# Designing a nanobody against a CheC-like domain

The site on this target, a CheC-like protein domain-containing protein, poses a problem of mixed chemistry. Its helices and loops place greasy side chains among amides, serines and charged groups, so a binder must cover hydrophobic surface without leaving polar atoms stranded.

Target sequence: MTTEEIKDKRKEKWLEVIFMIEALGIEKDVVKNALETHIQKLESLKSVLVYEKKFGDIEKVENPMKGVKEAYSQVVEVKLFAKDMFTLVNIVLVYGPSAVEILGPDRKEIALDEVQNLANLLAGVVHQFAAAGAGGIIISPERK

Starting nanobody (VHH): EVQLVESGGGLVQAGGSLRLSCVASGITISDHLTAWYRQPPGNERDWVATIYRSLTLYADSVKGRFTVSRDNAKNTLYLQMNSLEPEDTATYYCWDFQEDIWGQGTLVTVSS

Backbone model:
């Protein structure tokens, strides 16, 4: 992606964001390949323009979960433009970043109907957790 | 080539029901975030419902009346519309997020 293309997206008021995306697995090569494949799929989206990727070192993680003594983790920092707020929410749902930083624009007008739809998306996500057992679900780790 | 084809629209009286279908080709719909939108006459497209894996999300105006679902074996997205009102009159489109592709739309007219 050229410097001129980046300037164009800023003029078009696309959301400029940084994603931190983490992969975890029991083998180094599997982690590396899975993370690379994950980012390639993100890059293929027409409503997203990735302009920078920084893969971190693969790190050993001890006792990452019950029954697993060691695993490997890799993080990638991805800088991208998302066309609009719905696109940003959708890539968060599909690609699961561990952290999101919005670089710009500093101000963006959002129509009331867009705000209403985003609020309903958020409420729906919360409702899905409630339907899965909020308020009454007891998850017991003693049941193996 | 990726294509989405909607069907099932028509004329229905207020209080009635319709089921819309969207047949996908060129993608495996179970792996994608897909949605229904509608465009009332003379207005912009409005989001109606989204489905991604087990997650289903609805606009406030249709919650409790509309249900989005899919049949993975038929690679088809559905919108069940119950208790239809005249304000539901619109052209309904299915949309695939990953490919950013729309169907041609199917017209729903709800009469008083």
């Amino acid at each position: 992606m050229t410097t001129e293309e980046i300037k164009d997206k800023r003029k078009e008021k696309w959301l400029e964001v940084i994603f931190m995306i983490e992969a975890l697995g029991i083998e180094k090569d599997v982690v590396k390949n899975a993370l690379e494949t994950h980012i390639q799929k993100l890059e293929s989206l027409k409503s997203v323009l990735v302009y920078e990727k920084k893969f971190g070192d693969i790190e050993k993680v001890e006792n990452p979960m019950k029954g697993v003594k060691e695993a490997y983790s890799q993080v990638v920092e991805v800088k991208l433009f998302a066309k609009d707020m719905f696109t940003l929410v959708n890539i968060v749902l599909v690609y699961g970043p561990s952290a999101v930083e919005i670089l710009g624009p500093d101000r963006k007008e959002i129509a009331l109907d867009e705000v209403q739809n985003l609020a309903n998306l958020l409420a729906g996500v919360v409702h899905q957790f409630a339907a899965a057992g909020a308020g009454g679900i007891i998850i017991s780790p003693e049941r193996k | 080539e990726v294509q989405l084809v909607e069907s099932g629209g028509g004329l229905v009286q207020a209080g009635g029901s319709l089921r819309l279908s969207c047949v996908a080709s060129g993608i495996t719909i179970s792996d994608h975030l897909t949605a229904w939108y509608r465009q009332p006459p003379g207005n912009e497209r409005d989001w109606v419902a989204t489905i991604y894996r087990s997650l289903t999300l609805y606009a406030d105006s249709v919650k409790g009346r509309f249900t989005v679902s899919r049949d993975n074996a038929k690679n088809t997205l559905y919108l069940q519309m119950n208790s239809l009102e005249p304000e539901d009159t619109a052209t309904y489109y299915c949309w695939d997020f990953q490919e950013d592709i729309w169907g041609q739309g199917t017209l729903v007219t709800v009469s008083s």

Residues are numbered sequentially along each chain, not by an antibody scheme. Every complex here is a model, and every binding outcome is a prediction rather than a measurement. The starting nanobody, which has no reliable modelled pose, is the first running best.

## Y52Q and T56Y

Is binding gained or reduced with Y52Q and T56Y?

Predicted binding is reduced. These CDR2 substitutions remove one aromatic ring and add another, but neither design docks convincingly, so no contacts explain the drop. The starting sequence stays.

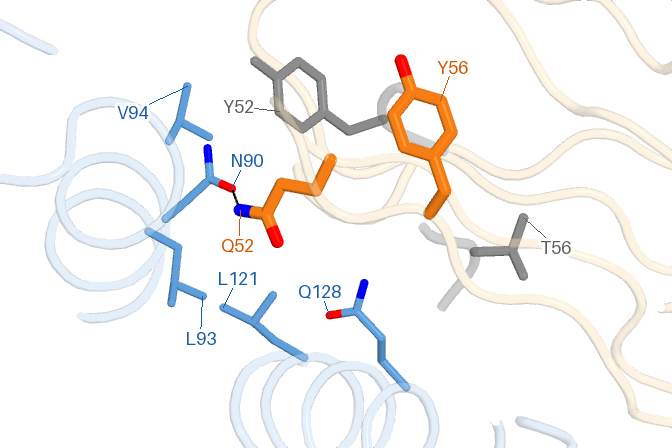
Y52Q and T56Y near target Val94 and Gln128, with old side chains gray, new ones orange and target residues blue. Only one of the repeated predictions is pictured each time, with dashes for its possible hydrogen bonds; the text counts only contacts that most of the models share.

## Q98W

Is the Q98W design better, worse or tied?

Worse, by prediction. Tryptophan gives CDR3 a much larger nonpolar face than glutamine, but the nanobody still finds no dependable pose, leaving the cause unclear. The substitution is set aside.

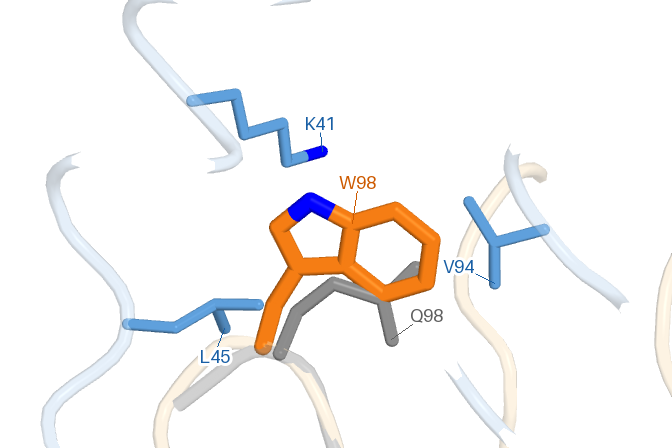
Q98W with target Lys41, Leu45 and Val94.

## E99N

What is the verdict on E99N?

Neutral, with predicted binding about unchanged. The substitution removes a negative charge from CDR3, and the new Asn99 makes no lasting contact with the target. The running best keeps Glu99.

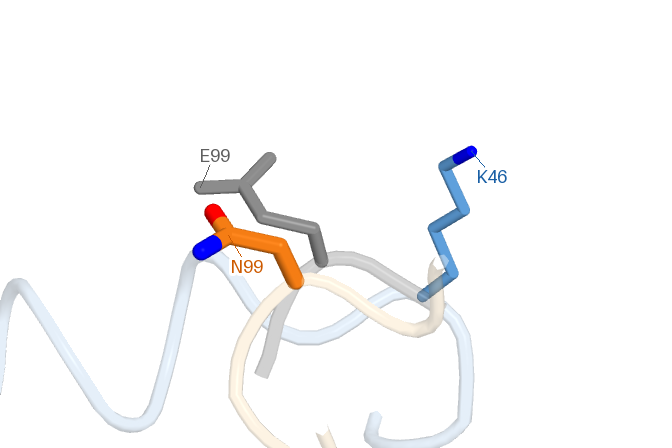
E99N with target Lys46.

## S54G and F97L

Say we engineer S54G and F97L into the binder: gain, loss or no real change?

A large predicted gain. A defined pose emerges, with CDR3 Leu97 resting against target Asn90 and Ile91, while CDR2 Gly54 has no consistent contact. Leucine may fit where the rigid phenyl ring cannot, and glycine may let CDR2 bend differently, but their contributions cannot be separated. Both enter the running best.

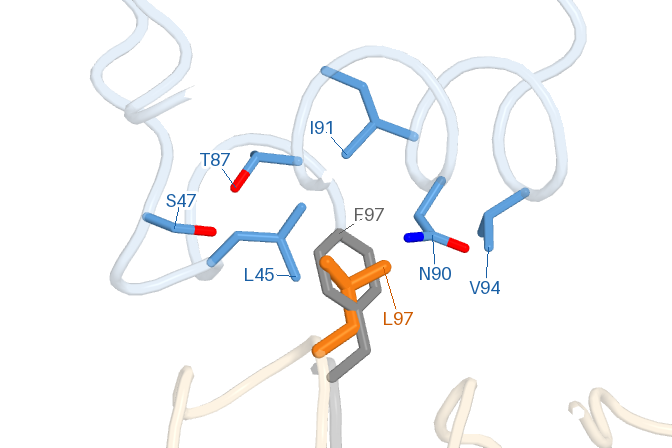
F97L among target Leu45, Asn90, Ile91 and Val94.

## Q98W with Gly54 and Leu97

Would Q98W count as an affinity-maturing change in this background?

Yes, it improves predicted affinity. Binder Gln98 already touches target Leu45 and hydrogen-bonds to Ser44 and the Lys46 backbone. Trp98 keeps contacts with all three, adds a hydrogen bond to the Lys41 backbone, and packs against Lys41, Ser44 and Val94. Its indole suits a spot offering both nonpolar surface and a backbone acceptor.

Elsewhere, binder Leu97 trades target Ile91 for Leu45, binder Leu33 reaches target Leu93, and binder Asp100 gains a hydrogen bond to target Ser47. Since Q98W fares worse in the starting sequence, tryptophan probably helps only once the loop is positioned. It joins the running best.

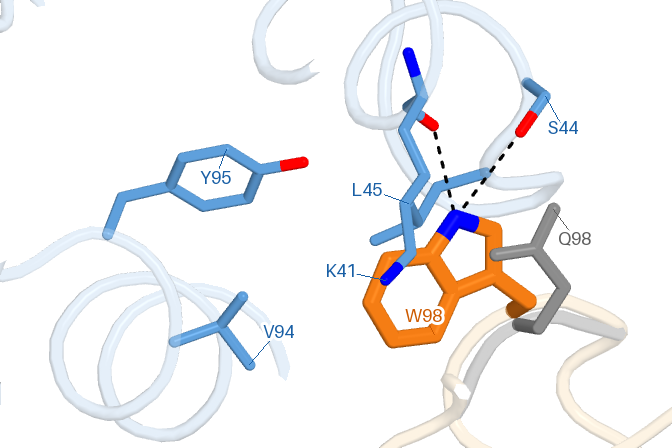
Q98W among target Lys41, Ser44, Leu45 and Val94.

## Y52R and D100V

Do Y52R and D100V reduce how well the binder holds the target?

Yes, the predicted hold is far weaker. In the running best, CDR2 Tyr52 lies against target Val94, and CDR3 Asp100 hydrogen-bonds to target Ser47 and forms a salt bridge with Lys83. Valine can make neither polar interaction, and arginine brings charge to a hydrophobic contact. Either could explain why the pose becomes uncertain, and neither is kept.

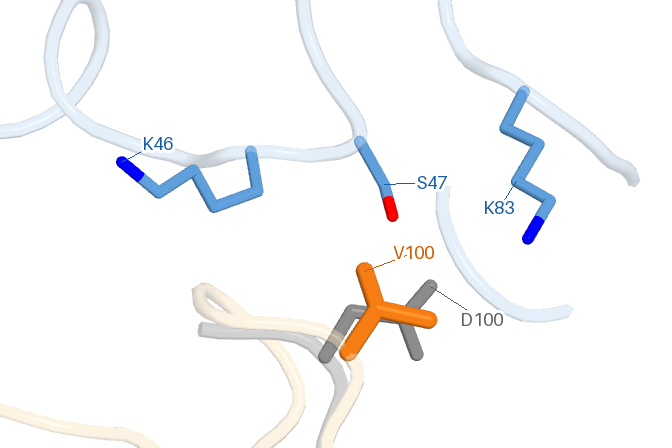
D100V overlaid on the earlier pose, with target Ser47 and Lys83.

## L55F and L97I

With L55F and L97I, is binding gained or reduced?

Sharply reduced, the models predict. CDR2 Leu55 only grazes target Gln128, whereas binder Leu97 sits against target Leu45 and Asn90. Both replacements remain hydrophobic, yet no reliable pose survives. Shape may be the issue, whether phenylalanine's bulk or isoleucine's branch beside the backbone. Both leucines stay.

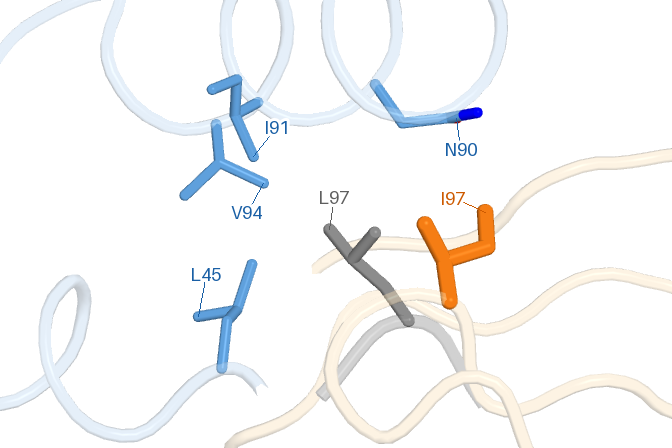
L97I overlaid on the earlier pose, with target Leu45, Asn90 and Ile91.

## L57K and D100N

How would you tag the L57K and D100N design: better, worse or tie?

Much worse in the prediction, with no settled pose. CDR2 Leu57 covers target Leu93, Val125 and Gln128, a largely greasy patch that should suit lysine poorly. Asparagine at binder position 100 can still hydrogen-bond but lacks the charge to pair with target Lys83. The two effects are not separable, and the running best stands.

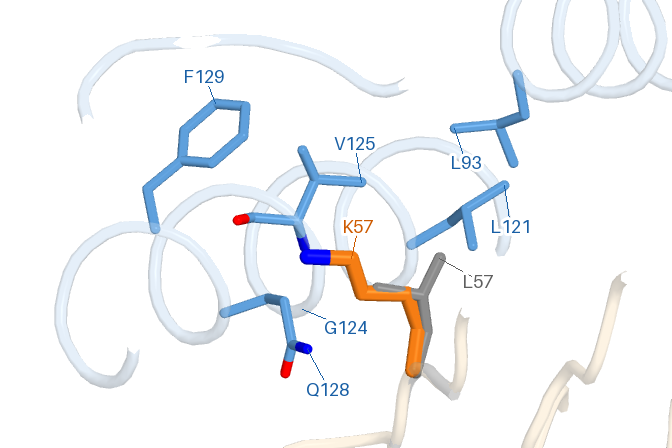
L57K overlaid on the earlier pose, with target Leu93, Val125 and Gln128.

## Y52I

What verdict does Y52I earn?

Strongly unfavourable, with much weaker predicted binding. Binder Tyr52 leans on target Val94, and swapping it alone for isoleucine leaves no trustworthy pose. Hydrophobicity is evidently not enough, so the ring's reach, flat shape or hydroxyl may matter. Tyr52 remains.

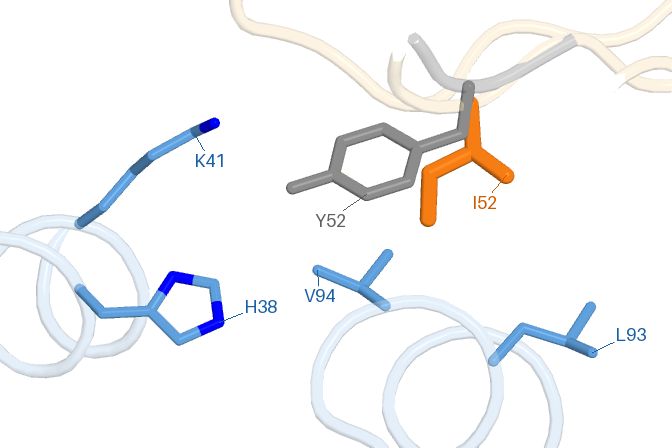
Y52I overlaid on the earlier pose, with target Lys41, Leu93 and Val94.

## W98E

Suppose we build in W98E: is there a gain, a loss or little change?

A predicted loss. Binder Glu98 keeps the Leu45 contact and the hydrogen bonds to target Ser44 and Lys46, but gives up Lys41 and Val94. Binder Leu97 regains target Ile91, while binder Leu33 and Glu99 lose their packing and Asp100 its Ser47 hydrogen bond. Glutamate behaves much like the original glutamine, suggesting that the indole's breadth supplies the advantage. Trp98 is retained.

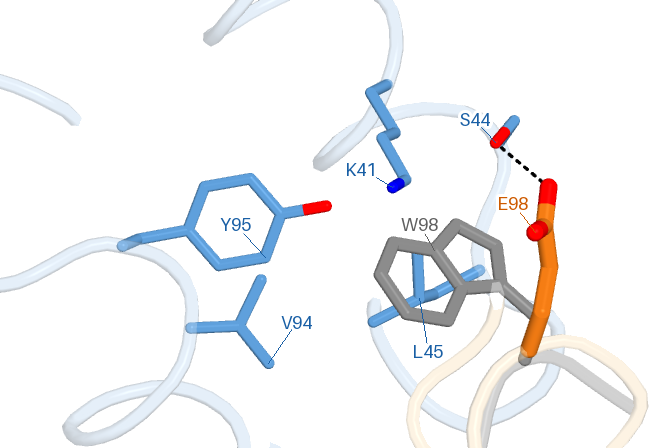
W98E among target Lys41, Ser44, Leu45 and Val94.

## L57G and L97K

Would L57G with L97K mature affinity?

No, predicted affinity erodes severely. Glycine removes the side chain covering target Leu93 and Val125, and lysine puts a charge where binder Leu97 meets target Leu45 and Asn90. The design has no clear pose, plausibly because both loops lose nonpolar packing. Neither substitution is carried forward.

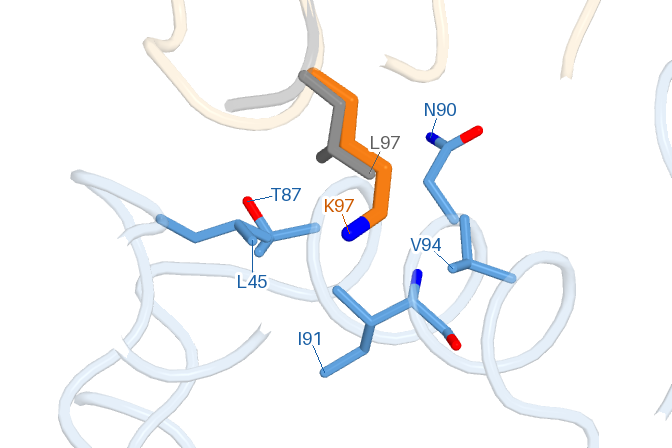
L97K overlaid on the earlier pose, with target Leu45, Asn90 and Ile91.

## D31N and L55Y

Is the binder's hold reduced by D31N and L55Y?

Yes, greatly, according to the models, which no longer settle on a pose. CDR1 Asp31 engages target Lys41 through packing, a backbone hydrogen bond and a salt bridge. Asparagine cannot form that bridge, though the larger tyrosine at binder position 55, near target Gln128, could also be responsible. The running best is unchanged.

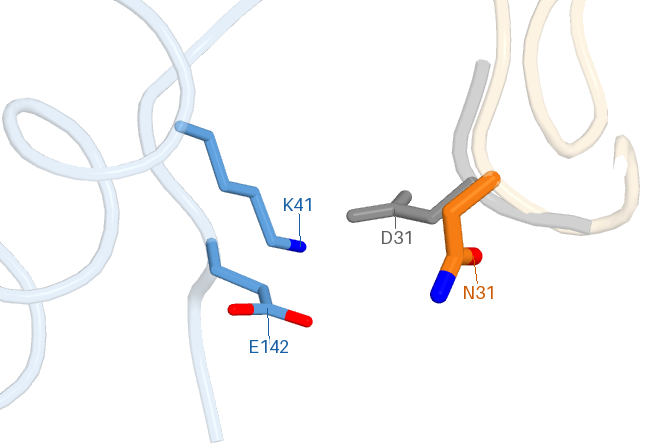
D31N with target Lys41 and Glu142.

## L97S and W98F

Do L97S and W98F bring gained or reduced binding?

Heavily reduced predicted binding, with no dependable pose. Serine offers target Leu45 and Asn90 less surface than leucine does. Phenylalanine stays aromatic but is smaller than tryptophan and has no ring NH to offer the target's Lys41 backbone. Either change could loosen CDR3, and both are dropped.

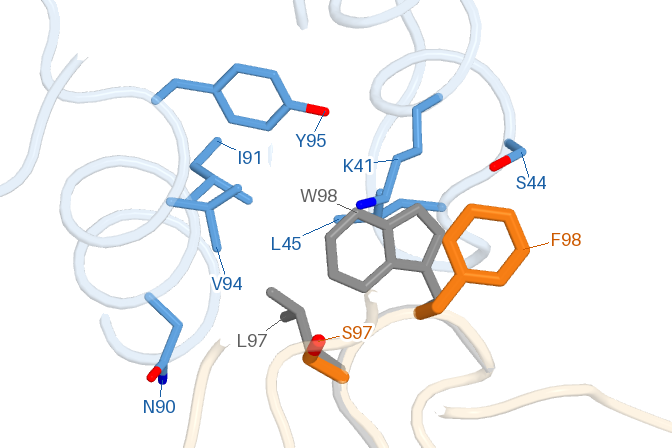
L97S and W98F overlaid on the earlier pose, with target Lys41, Leu45, Asn90 and Val94.

## L55A and W98E

Better, worse or tie for L55A with W98E?

Far worse, as modelled. Binder Glu98 again loses target Lys41 and Val94, and Ala55 gives up leucine's light touch on target Gln128. Binder Leu97 reaches target Ile91 and Glu99 forms a salt bridge with target Lys46, but the binder's Asp31 loses its backbone hydrogen bond to Lys41, Leu33 leaves Leu93, and Trp95 leaves Phe86.

The drop exceeds that of W98E alone, suggesting that Leu55 matters more than its slight contact implies, perhaps by shaping CDR2. The running best holds.

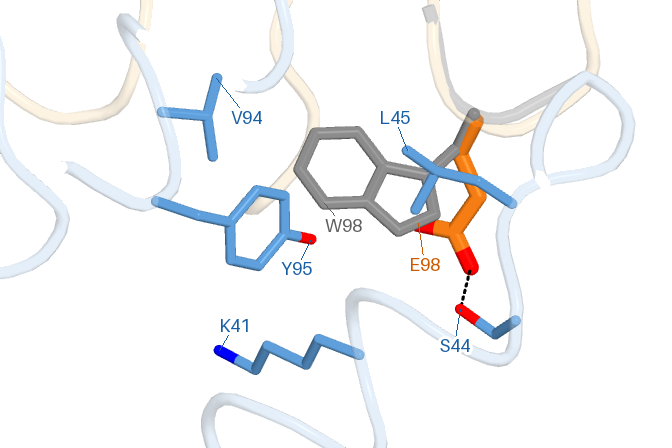
W98E with target Lys41, Ser44, Leu45 and Val94.

## T28N and L57P

What is the verdict on T28N with L57P?

Favourable: predicted binding improves. CDR1 position 28 makes no persistent contact as threonine or asparagine. Binder Pro57 lies against target Gly124 and Val125, giving up leucine's contacts with Leu93 and Gln128. Binder Leu55 now packs against Leu93 and Val125, and the Gly54 backbone hydrogen-bonds to Gln128, although binder Asp60 loses its hydrogen bond to target His127.

Proline's compact ring may let CDR2 settle against the helix, but no design separates it from T28N. Both join the running best.

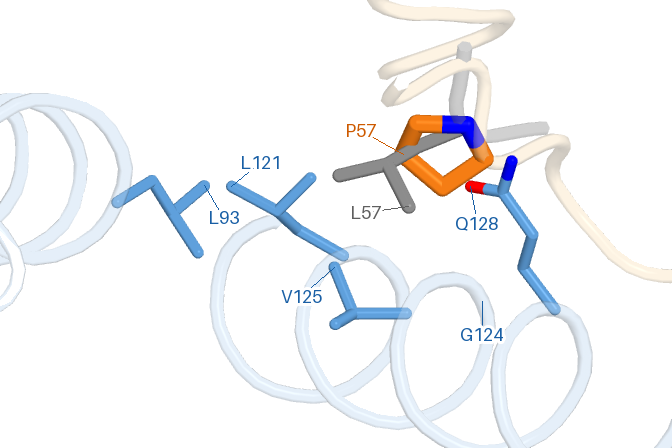
L57P with target Leu93, Gly124, Val125 and Gln128.

## Y52M and T56D

Say we introduce Y52M and T56D: gain, loss or no real change?

A large predicted loss, and the pose becomes uncertain. Flexible methionine replaces the ring on target Val94. Binder Thr56 hydrogen-bonds to target Gln128 through its backbone, which aspartate could also do in principle, though it may disturb the loop's shape. Neither substitution is kept.

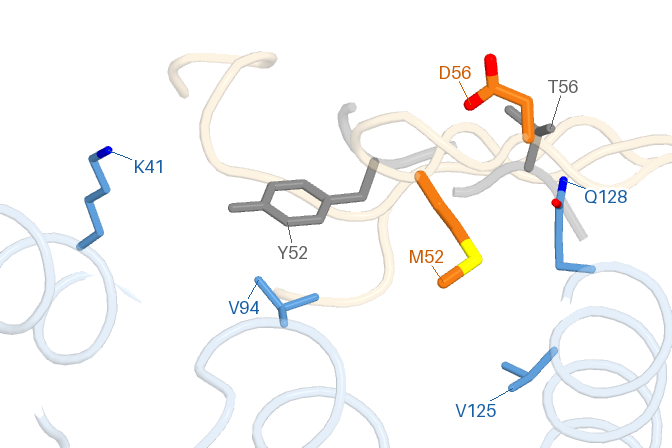
Y52M and T56D with target Val94, Val125 and Gln128.

## Y52L and P57F

Would Y52L with P57F be considered affinity-maturing?

No, predicted affinity falls steeply, and no reliable pose remains. Leucine, like isoleucine, may be a poor stand-in for tyrosine against target Val94. Phenylalanine may also crowd target Gly124 and Val125, where proline fits closely. Both are discarded.

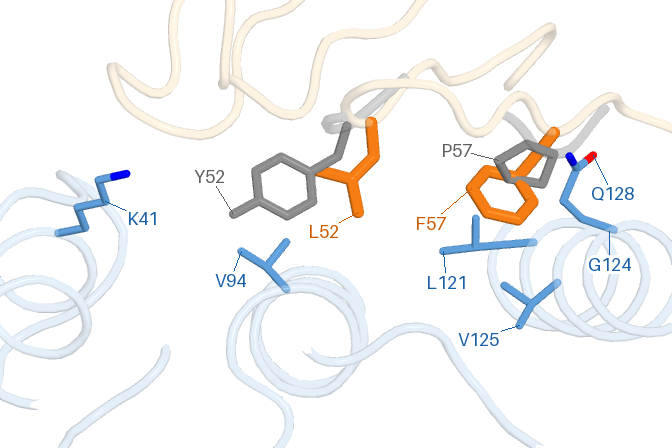
Y52L and P57F overlaid on the earlier pose, with target Val94, Gly124 and Val125.

## The resulting nanobody

The best design overall carries T28N, S54G, L57P, F97L and Q98W. It has a confidently modelled interface and is predicted to bind far better than the starting nanobody.

Final sequence: EVQLVESGGGLVQAGGSLRLSCVASGINISDHLTAWYRQPPGNERDWVATIYRGLTPYADSVKGRFTVSRDNAKNTLYLQMNSLEPEDTATYYCWDLWEDIWGQGTLVTVSS

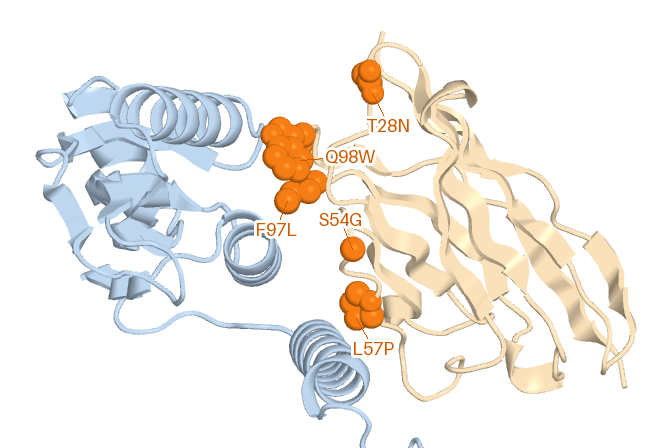
The final complex, with the target pale blue, the binder pale orange and side chains that differ from the start as orange spheres.

## What this target wants from a binder

In CDR3, the predictions favor leucine at position 97 against target Leu45, Asn90 and Ile91. With that loop positioned, they favor tryptophan at 98, spanning target Lys41 to Lys46 and reaching Val94. In CDR2, they favor tyrosine at 52 on target Val94, leucine at 55 on Leu93 and Val125, and compact proline at 57 over Gly124. The backbones of binder Gly54 and Thr56 hydrogen-bond to target Gln128.

Binder Asp31 and Asp100 pair with target Lys41 and Lys83, and the models favor keeping both acidic, although each is only changed alongside another residue. Binder Leu33, Tyr37 and Trp95 cover the helix bearing target Phe86 and Asn90, while framework Trp47 meets target Asn117, Asn120 and Leu121. These four binder positions remain untested.

The predictions argue against replacing binder Tyr52, shrinking Trp98, putting charge on the hydrophobic contacts at 57 and 97, or changing the size of Leu55, though much of this evidence comes from paired substitutions. Above all, they favor matching shape as well as chemistry, since even a swap between hydrophobic residues can cost the modelled pose.